# Antibody replacements against an archaeal KH domain

The target is a KH domain-containing protein from Candidatus Bathyarchaeota archaeon.

Target sequence: MERVVNVVREVAYAIVGPNKVKVEHSEGNQTLLITLRAVDRKSAGLLIGKNGRIISAIRVIAQVVGQSVNRTMKVVVEVFTEGNRA

Starting antibody Fv, numbered sequentially along each chain: VH: EVQLEESGGGLVTPGGSLRLSCAASGYSISDYSTSWVRQTPEKRLEWVAFIMLDGSIKSYPDTVKGRFTISRDDAKNTLYLQMSSLQSEDTAMYYCTRMTNGRRDYWGRGTTLTVSS VL: QAVVTQESALTTSPGETVTLTCRSSTGADLDDYIINWVQEKPDHLFTGLIGATDFRLAGVPVRFSGSLIGGKAALTITGAQTEDEAIYFCALQKDNTWVFGGGTKLTVL

Structure prediction before any mutation:
């Protein structure tokens, strides 16, 4: 569980910098939801990548690491830029 | 308060074109991905378009690919669905929706498209 | 092309536990999908209930829970209320695409 979140966090930090994304997680019974909350649109765009190639790669890595911990674990990764402004 | 409001529905003959609008308030459309979903007269739900929060990715089911285009105007905080080559099976109530996997979902009230000869 | 099957209708009583199911008609393994659940009430009032297969969305009553066991996705209402009378749709999500089930009409008598 914690290992999966740590892997995703370190990849996200390497891509945009630790001050540009907050990595949060929530757990269901069989699901780990990891949220990448980018501080701005540029950082979200870097995490998504051209044609979604970066976020897809992050999702593949997250799922593989999750299954090495628990074979029935499903890992979901989402990206947001939710701010406090309208 | 987050709200989504669709508009632009109406009556169109087969082969026609129409653009739907979805005005968002209470949040920035650049913060979340958005989809269009339609409900047919038979009460079936069908996803018809998706746009990523940064606008970089758009996706469509095969049933509308090539005929429907999702877009957005960040300055107006508005999403659009441009529809062309409309057929009778496109008759539905069209909703824009902010579906997520871990946050609150929002759906508009819908706008009706009728395609009839 | 996935085809999603749900019960057409179910009846329950206030206080009872009811389970709505969602499966692929082709027998495809639902483990490859993210399962979402949406509620429709009159007039065209749609509310997301479950995201990420088993994660209850914000503001959704705790009596709603999602699961995926043995290739079947399920929405369970523990202690059904009269206001839970509605149509319930599951959606199979893969990447940025969705396929909805036909919906289950739940009656609470």
């Amino acid at each position: 569980m914690e290992r999966v979140v740590n892997v995703v966090r370190e990849v996200a930090y390497a891509i945009v910098g630790p001050n540009k994304v907050k990595v949060e997680h929530s757990e269901g019974n069989q699901t780990l939801l990891i949220t990448l909350r980018a501080v701005d649109r540029k950082s979200a765009g870097l995490l998504i990548g051209k044609n979604g190639r970066i976020i897809s790669a992050i999702r593949v890595i997250a799922q593989v690491v999750g299954q090495s911990v628990n074979r029935t674990m499903k890992v979901v990764v989402e990206v947001f830029t939710e701010g406090n402004r309208a | 308060e987050v709200q989504l409001e669709e508009s632009g529905g109406g009556l169109v003959t087969p082969g026609g074109s129409l653009r739907l609008s979805c005005a968002a308030s209470g949040y920035s459309i650049s913060d979340y991905s958005t989809s269009w979903v339609r409900q047919t007269p038979e009460k079936r739900l069908e996803w018809v378009a998706f746009i990523m929060l940064d606008g970089s990715i758009k996706s469509y089911p095969d049933t509308v690919k090539g005929r429907f285009t999702i877009s957005r105007d960040d300055a107006k905080n508005t999403l659009y669905l441009q529809m062309s080559s409309l057929q009778s099976e496109d008759t539905a109530m069209y909703y824009c929706t902010r579906m997520t996997n871990g946050r609150r979902d929002y759906w508009g009230r819908g706008t009706t498209l009728t395609v009839s000869s | 092309q996935a085809v999603v099957t749900q019960e057409s209708a179910l009846t329950t009583s206030p206080g009872e536990t009811v389970t709505l199911t969602c499966r692929s008609s082709t027998g495809a393994d639902l483990d490859d999908y993210i399962i979402n659940w949406v509620q429709e009430k009159p007039d065209h009032l749609f509310t997301g209930l479950i995201g990420a297969t088993d994660f209850r969305l914000a503001g959704v009553p705790v009596r709603f829970s999602g699961s995926l066991i043995g290739g079947k996705a399920a929405l369970t209402i523990t202690g059904a209320q009269t206001e839970d009378e509605a149509i319930y749709f599951c959606a199979l999500q893969k990447d940025n695409t969705w396929v909805f089930g036909g919906g289950t009409k739940l009656t609470v008598l």

The structures and all effects on binding come from a structure prediction model's assessment of the interface, not from experiment.

## 1. Light-chain A52D + T53S

This mutant is predicted to impair binding severely. In the parent sequence, CDR-L2 Ala52 makes a backbone hydrogen bond to target Thr31 and rests against Val76, while Thr53 only grazes the target. A carboxylate may fit poorly beside valine, but the mutant has no reliable pose in which to check.

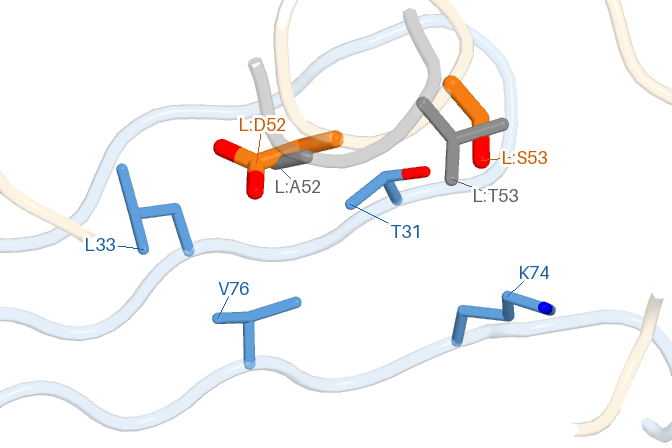
Light-chain A52D + T53S near target Thr31, Lys74 and Val76, with old side chains gray, new ones orange and target residues blue. Only one of the repeated predictions is pictured each time, with dashes for its possible hydrogen bonds; the text follows the consensus of the predictions, so the two can differ.

## 2. Heavy-chain N101F + light-chain N96Y

The pair is predicted to improve binding and becomes the parent sequence. In CDR-H3, Phe101 gives up asparagine's side-chain hydrogen bond to target Glu78 but keeps the backbone bond, and lays a larger nonpolar surface against Val76 and Glu78. In CDR-L3, Tyr96 hydrogen-bonds to target Arg59, where asparagine had no stable contact. Either could supply the gain.

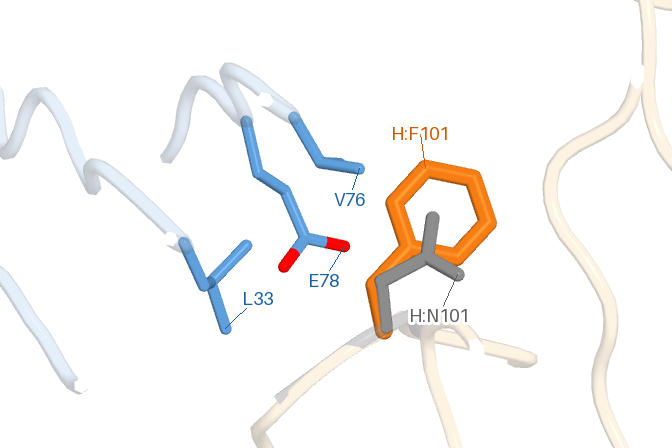
Heavy-chain N101F with target Leu33, Val76 and Glu78.

## 3. Heavy-chain F101M + light-chain I34L

By the score, this mutant is inferior. Met101 keeps phenylalanine's contacts and adds target Leu33, while CDR-L1 Leu34 keeps Val76 and adds Lys74. The contacts do not explain the decline: touching more residues need not mean fitting better.

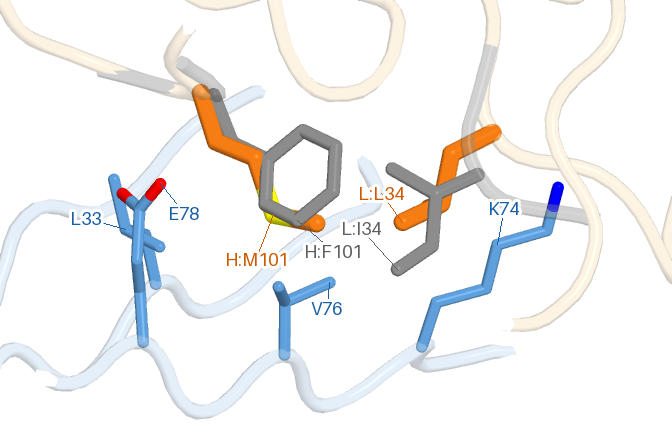
Heavy-chain F101M + light-chain I34L with target Leu33, Lys74, Val76 and Glu78.

## 4. Heavy-chain R103P + light-chain D54P

Predicted binding is greatly impaired, and no credible pose remains. In the parent sequence, CDR-H3 Arg103 forms a salt bridge with target Glu24 and lies against Phe80, despite the like charge of nearby Arg37. CDR-L2 Asp54 hydrogen-bonds to the backbone of target Asn29 and Gln30. Proline can reproduce neither polar interaction and may distort both loops.

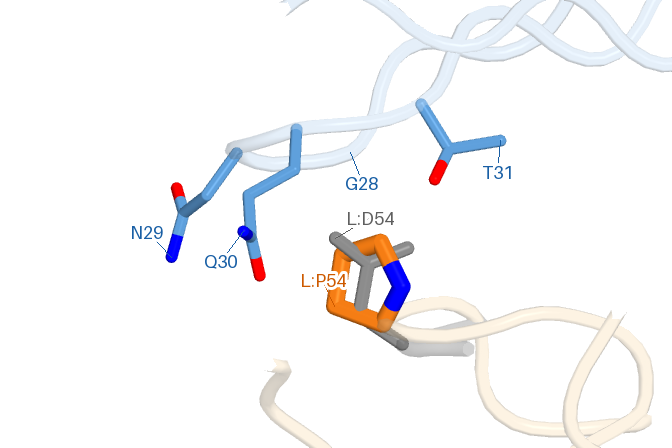
Light-chain D54P, overlaid on the earlier pose, with target Gly28, Asn29, Gln30 and Thr31.

## 5. Heavy-chain R103H + light-chain A52L

The mutant is far inferior by the score and cannot be placed with confidence. Histidine, shorter than arginine and mostly neutral, is unlikely to preserve the bridge to target Glu24. Leucine may also crowd the spot where Ala52 just brushes target Thr31 and Val76.

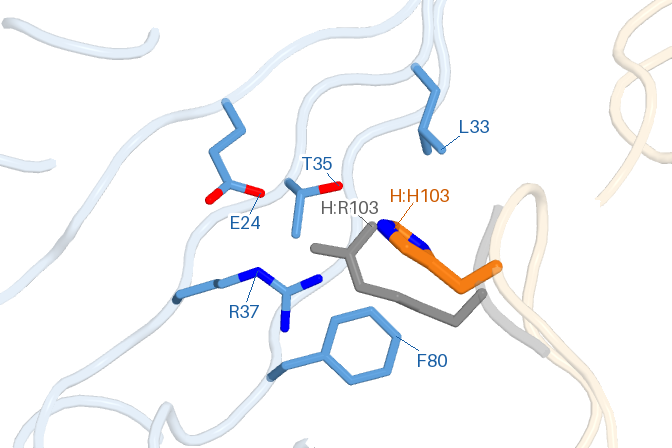
Heavy-chain R103H with target Glu24, Arg37 and Phe80.

## 6. Heavy-chain S30Y + I57P

These replacements are predicted to impair binding. CDR-H1 Tyr30 still meets target Arg41, and CDR-H2 Pro57 still meets Asn51. Farther away, light-chain Tyr96 loses its hydrogen bond to target Arg59. Proline may strain CDR-H2, although the contacts leave the cause open.

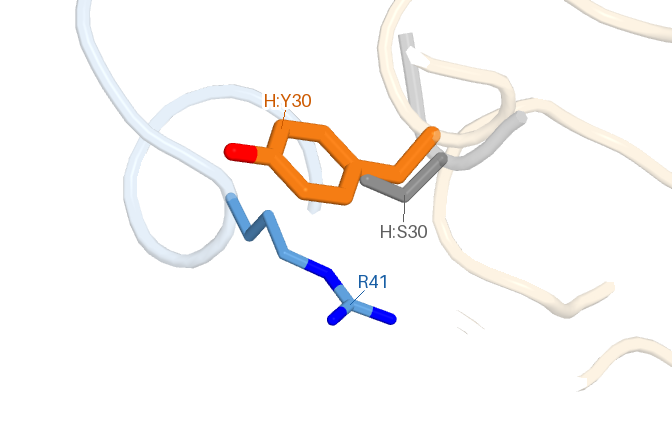
Heavy-chain S30Y with target Arg41.

## 7. Heavy-chain S33N + light-chain D31G

Superior by the score, this mutant becomes the parent sequence. CDR-H1 position 33 has no persistent target contact with either side chain, and CDR-L1 Gly31 keeps aspartate's backbone hydrogen bond to target Lys74. Elsewhere, heavy-chain Leu53 gains contact with target Val79, and light-chain Tyr33 loses its backbone bond to Lys74. The benefit may be indirect, through loop shape.

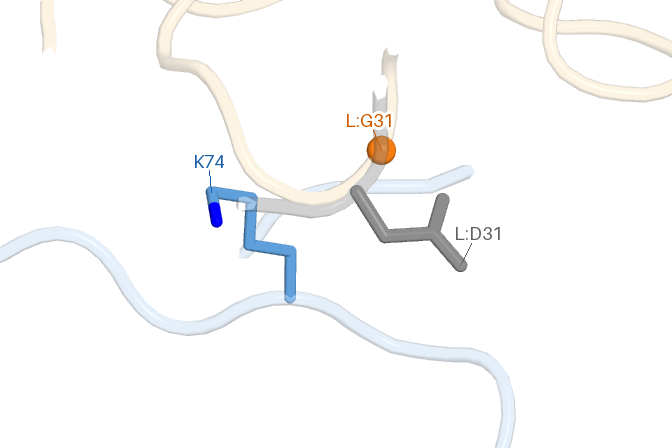
Light-chain D31G with target Lys74.

## 8. Heavy-chain Y32P + light-chain Y33F

A large impairment of binding is predicted. Pro32 still touches target Phe80, as tyrosine did, and light-chain position 33 remains marginal to Lys74. However, heavy-chain Ser30, Asp31 and Leu53 lose their packing against target Arg41, Thr81 and Val79, respectively, though Asp31 gains a hydrogen bond to the Thr81 backbone. This pattern suggests that proline reshapes CDR-H1.

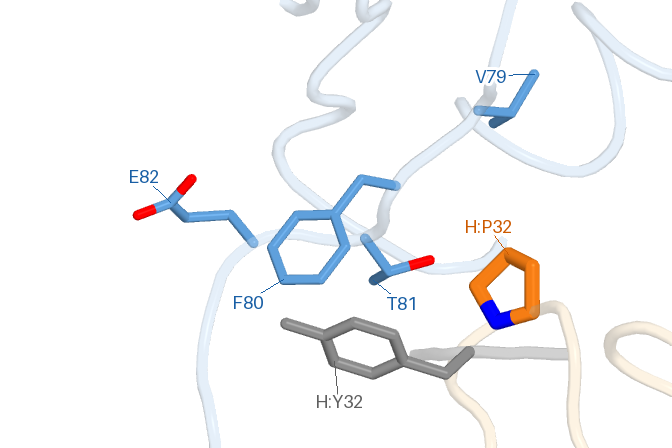
Heavy-chain Y32P with target Val79, Phe80, Thr81 and Glu82.

## 9. Heavy-chain R103L + light-chain F55I

This combination is far inferior by the score and yields no dependable pose. In the parent sequence, Arg103 now pairs with target Glu82 while lying on Phe80, and leucine cannot form that salt bridge. CDR-L2 Phe55 covers target Ser26, Glu27, Gly28, Thr31 and Leu33, a patch that isoleucine would cover less fully. This mutant alone cannot separate the two effects.

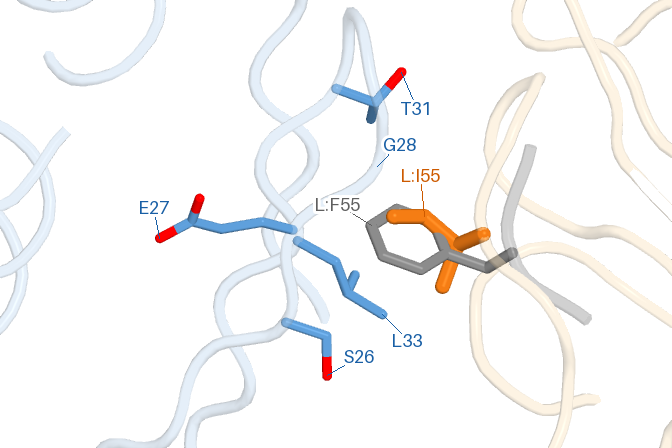
Light-chain F55I with target Ser26, Glu27, Gly28, Thr31 and Leu33.

## 10. Heavy-chain I57V + R103L

The pair is predicted to impair binding sharply. Val57 preserves the contact with target Asn51, but Leu103 holds neither Glu82 nor Phe80. Heavy-chain Tyr32 also leaves Phe80, Leu53 leaves Val79, and Asp31 shifts toward the target's C-terminus. Losing arginine's reach and charge is the likelier cause.

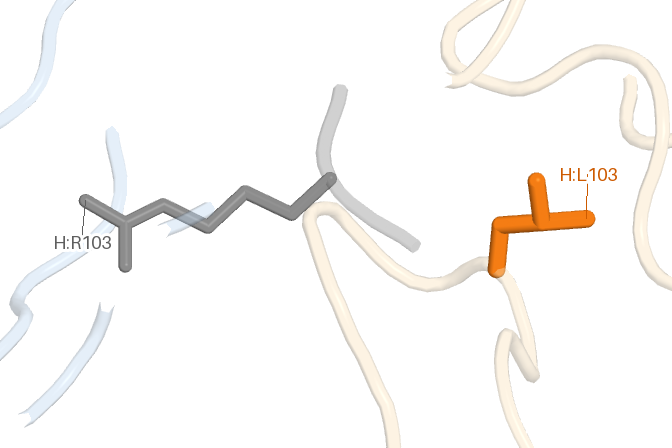
Heavy-chain R103L, with the old binder overlaid on the new pose and no target residue near enough to draw.

## 11. Light-chain Y33W + F55W

By the score this mutant is greatly inferior, and its placement is uncertain. Tyr33 only skims target Lys74, whereas Phe55 already lies against the Ser26 to Gly28 stretch, Thr31 and Leu33. Tryptophan may be too bulky at either position.

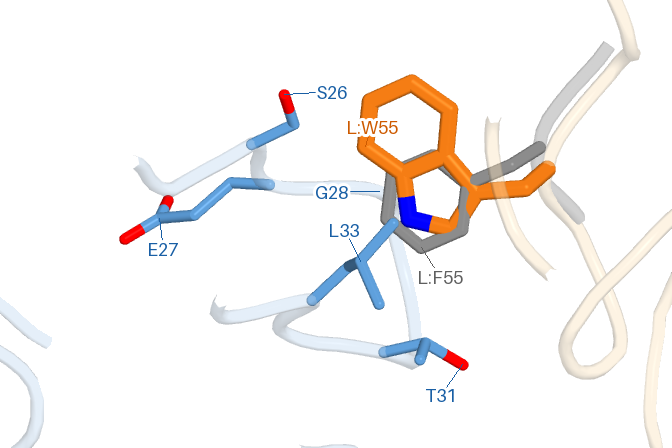
Light-chain F55W with target Ser26, Glu27, Gly28, Thr31 and Leu33.

## 12. Heavy-chain F101T + light-chain T53A

Together these replacements are predicted to impair binding heavily. Thr101 keeps the backbone bond to target Glu78 and touches Leu33 and Val76, but no longer packs against Glu78. Ala53 loses threonine's faint contacts, and nearby light-chain Phe55 withdraws from target Gly28 and Thr31. Threonine may be too short at 101, though a shift in CDR-L2 could also contribute.

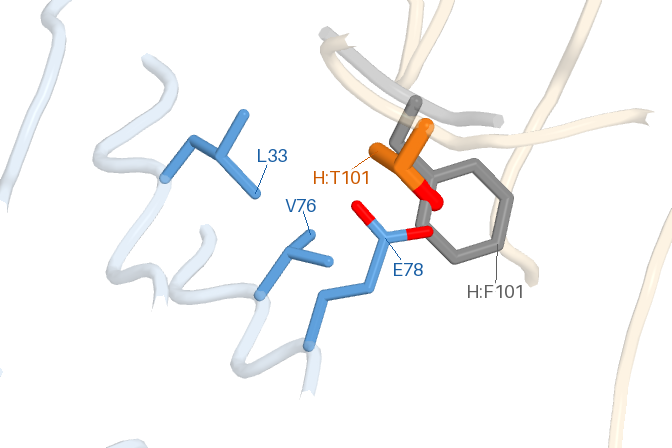
Heavy-chain F101T with target Leu33, Val76 and Glu78.

## 13. Heavy-chain I57V + light-chain F55I

This mutant is predicted to improve binding and is adopted as the parent sequence. Val57 keeps target Asn51, while Ile55 keeps Glu27, Thr31 and Leu33 but releases Ser26 and Gly28. Heavy-chain Phe101 now reaches Leu33, and light-chain Asp54 hydrogen-bonds to Thr31 as Ala52 ceases to. Smaller side chains may let the loops settle closer. Both replacements appeared earlier beside R103L, which points to the loss of arginine as the problem in mutants 9 and 10.

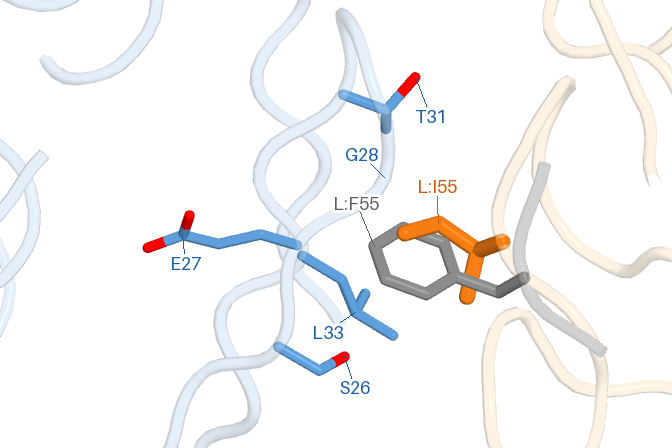
Light-chain F55I with target Ser26, Glu27, Gly28, Thr31 and Leu33.

## 14. Heavy-chain R104K + light-chain Y96N

Predicted binding is essentially unchanged, so the parent sequence stays. Neither side chain at CDR-H3 position 104 engages the target steadily. Asn96 loses tyrosine's hydrogen bond and packing with target Arg59, while heavy-chain Gly102 gains a backbone bond to Glu78. The Arg59 contact seems dispensable here, hinting that Phe101 mattered more in mutant 2.

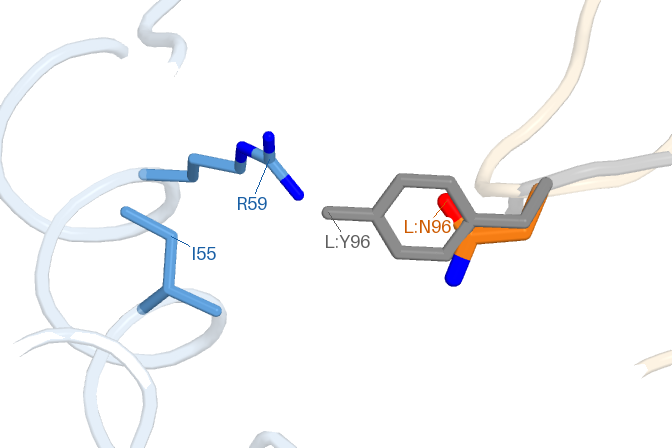
Light-chain Y96N with target Ile55 and Arg59.

## 15. Heavy-chain L53Y + light-chain Y96Q

The score places this mutant far below the parent sequence. CDR-H2 Leu53 sits among target Ile48, Val79 and Phe80. Tyrosine leaves the last two and hydrogen-bonds to the backbone of helical Ala44 and Gly45, while heavy-chain Asp31 trades Thr81 for a salt bridge with Arg41. Gln96 scarcely reaches Arg59. Since that contact seemed dispensable, the disrupted nonpolar cluster is the more probable cause.

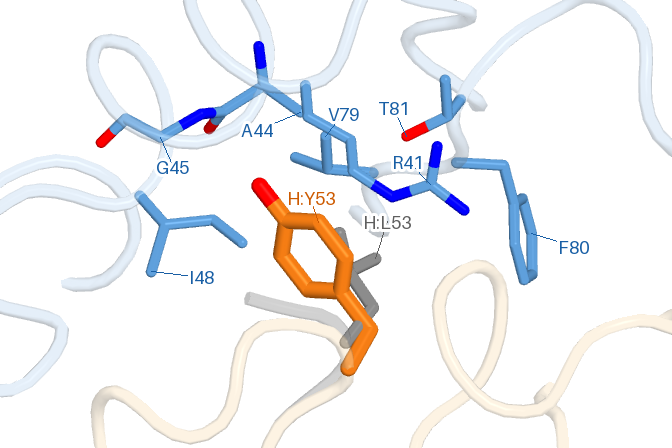
Heavy-chain L53Y with target Ala44, Gly45, Ile48, Val79 and Phe80.

## 16. Heavy-chain S30Y + S56D

The mutant is about level by the score and is not retained. Tyr30 stays against target Arg41 but loses serine's hydrogen bond. CDR-H2 Asp56 gives up only glancing contacts around target Ile48 to Gly52. The tolerance of tyrosine here suggests that proline caused the decline in mutant 6.

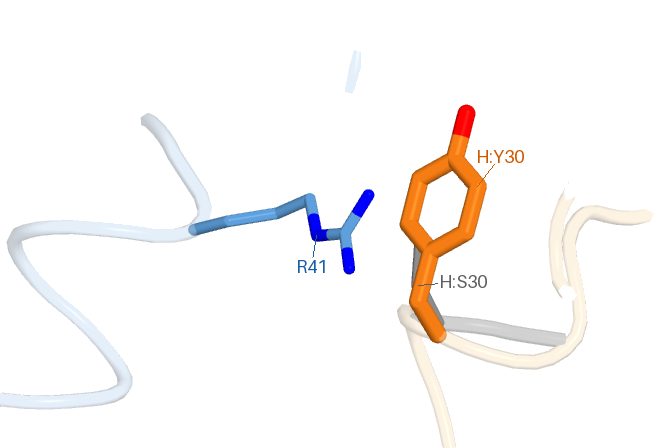
Heavy-chain S30Y with target Arg41.

## 17. Heavy-chain S28N + F101L

Little change in binding is predicted, and the parent sequence stands. CDR-H1 position 28 remains peripheral, brushing target Asn84 instead of Arg41. Leu101 reproduces phenylalanine's packing against target Leu33, Val76 and Glu78 and its backbone bond, so an aromatic ring appears unnecessary.

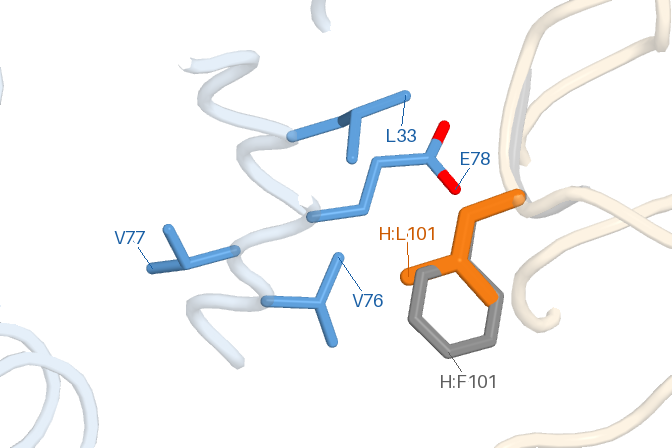
Heavy-chain F101L with target Leu33, Val76 and Glu78.

## What the predictions favor

The best design is mutant 13, which carries heavy-chain S33N + I57V + N101F and light-chain D31G + F55I + N96Y. It is far superior to the start by the score, and its interface is predicted with confidence.

Final sequence: VH: EVQLEESGGGLVTPGGSLRLSCAASGYSISDYNTSWVRQTPEKRLEWVAFIMLDGSVKSYPDTVKGRFTISRDDAKNTLYLQMSSLQSEDTAMYYCTRMTFGRRDYWGRGTTLTVSS VL: QAVVTQESALTTSPGETVTLTCRSSTGADLGDYIINWVQEKPDHLFTGLIGATDIRLAGVPVRFSGSLIGGKAALTITGAQTEDEAIYFCALQKDYTWVFGGGTKLTVL

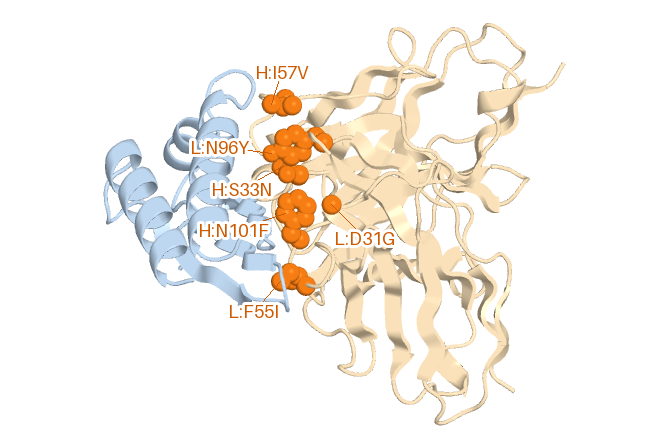
The final complex, with the target pale blue, the binder pale orange and side chains that differ from the start as orange spheres.

The predictions favor nonpolar coverage of the target's strands, anchored by a few polar contacts, although every replacement was tested in a pair. Heavy-chain position 101 suits phenylalanine or leucine over target Leu33, Val76 and Glu78, with a backbone bond to Glu78. Heavy-chain Leu53 fits among target Ile48, Val79 and Phe80, and heavy-chain Tyr32 and Arg103 also flank Phe80. Arg103 supplies a long, positive side chain for a target glutamate, and every mutant lacking it fares far worse.

In the light chain, the favored pattern is small Ala52, Asp54 bonding to the target's Asn29 and Gln30 backbone, and compact, nonpolar Ile55 against Thr31 and Leu33. Light-chain position 96 and heavy-chain positions 28, 30, 56 and 104 appear more forgiving. The predictions argue against prolines in the contacting loops, charge or bulk at light-chain 52, tryptophans at light-chain 33 and 55 together, and exchanging the nonpolar packing of heavy-chain Leu53 for new hydrogen bonds.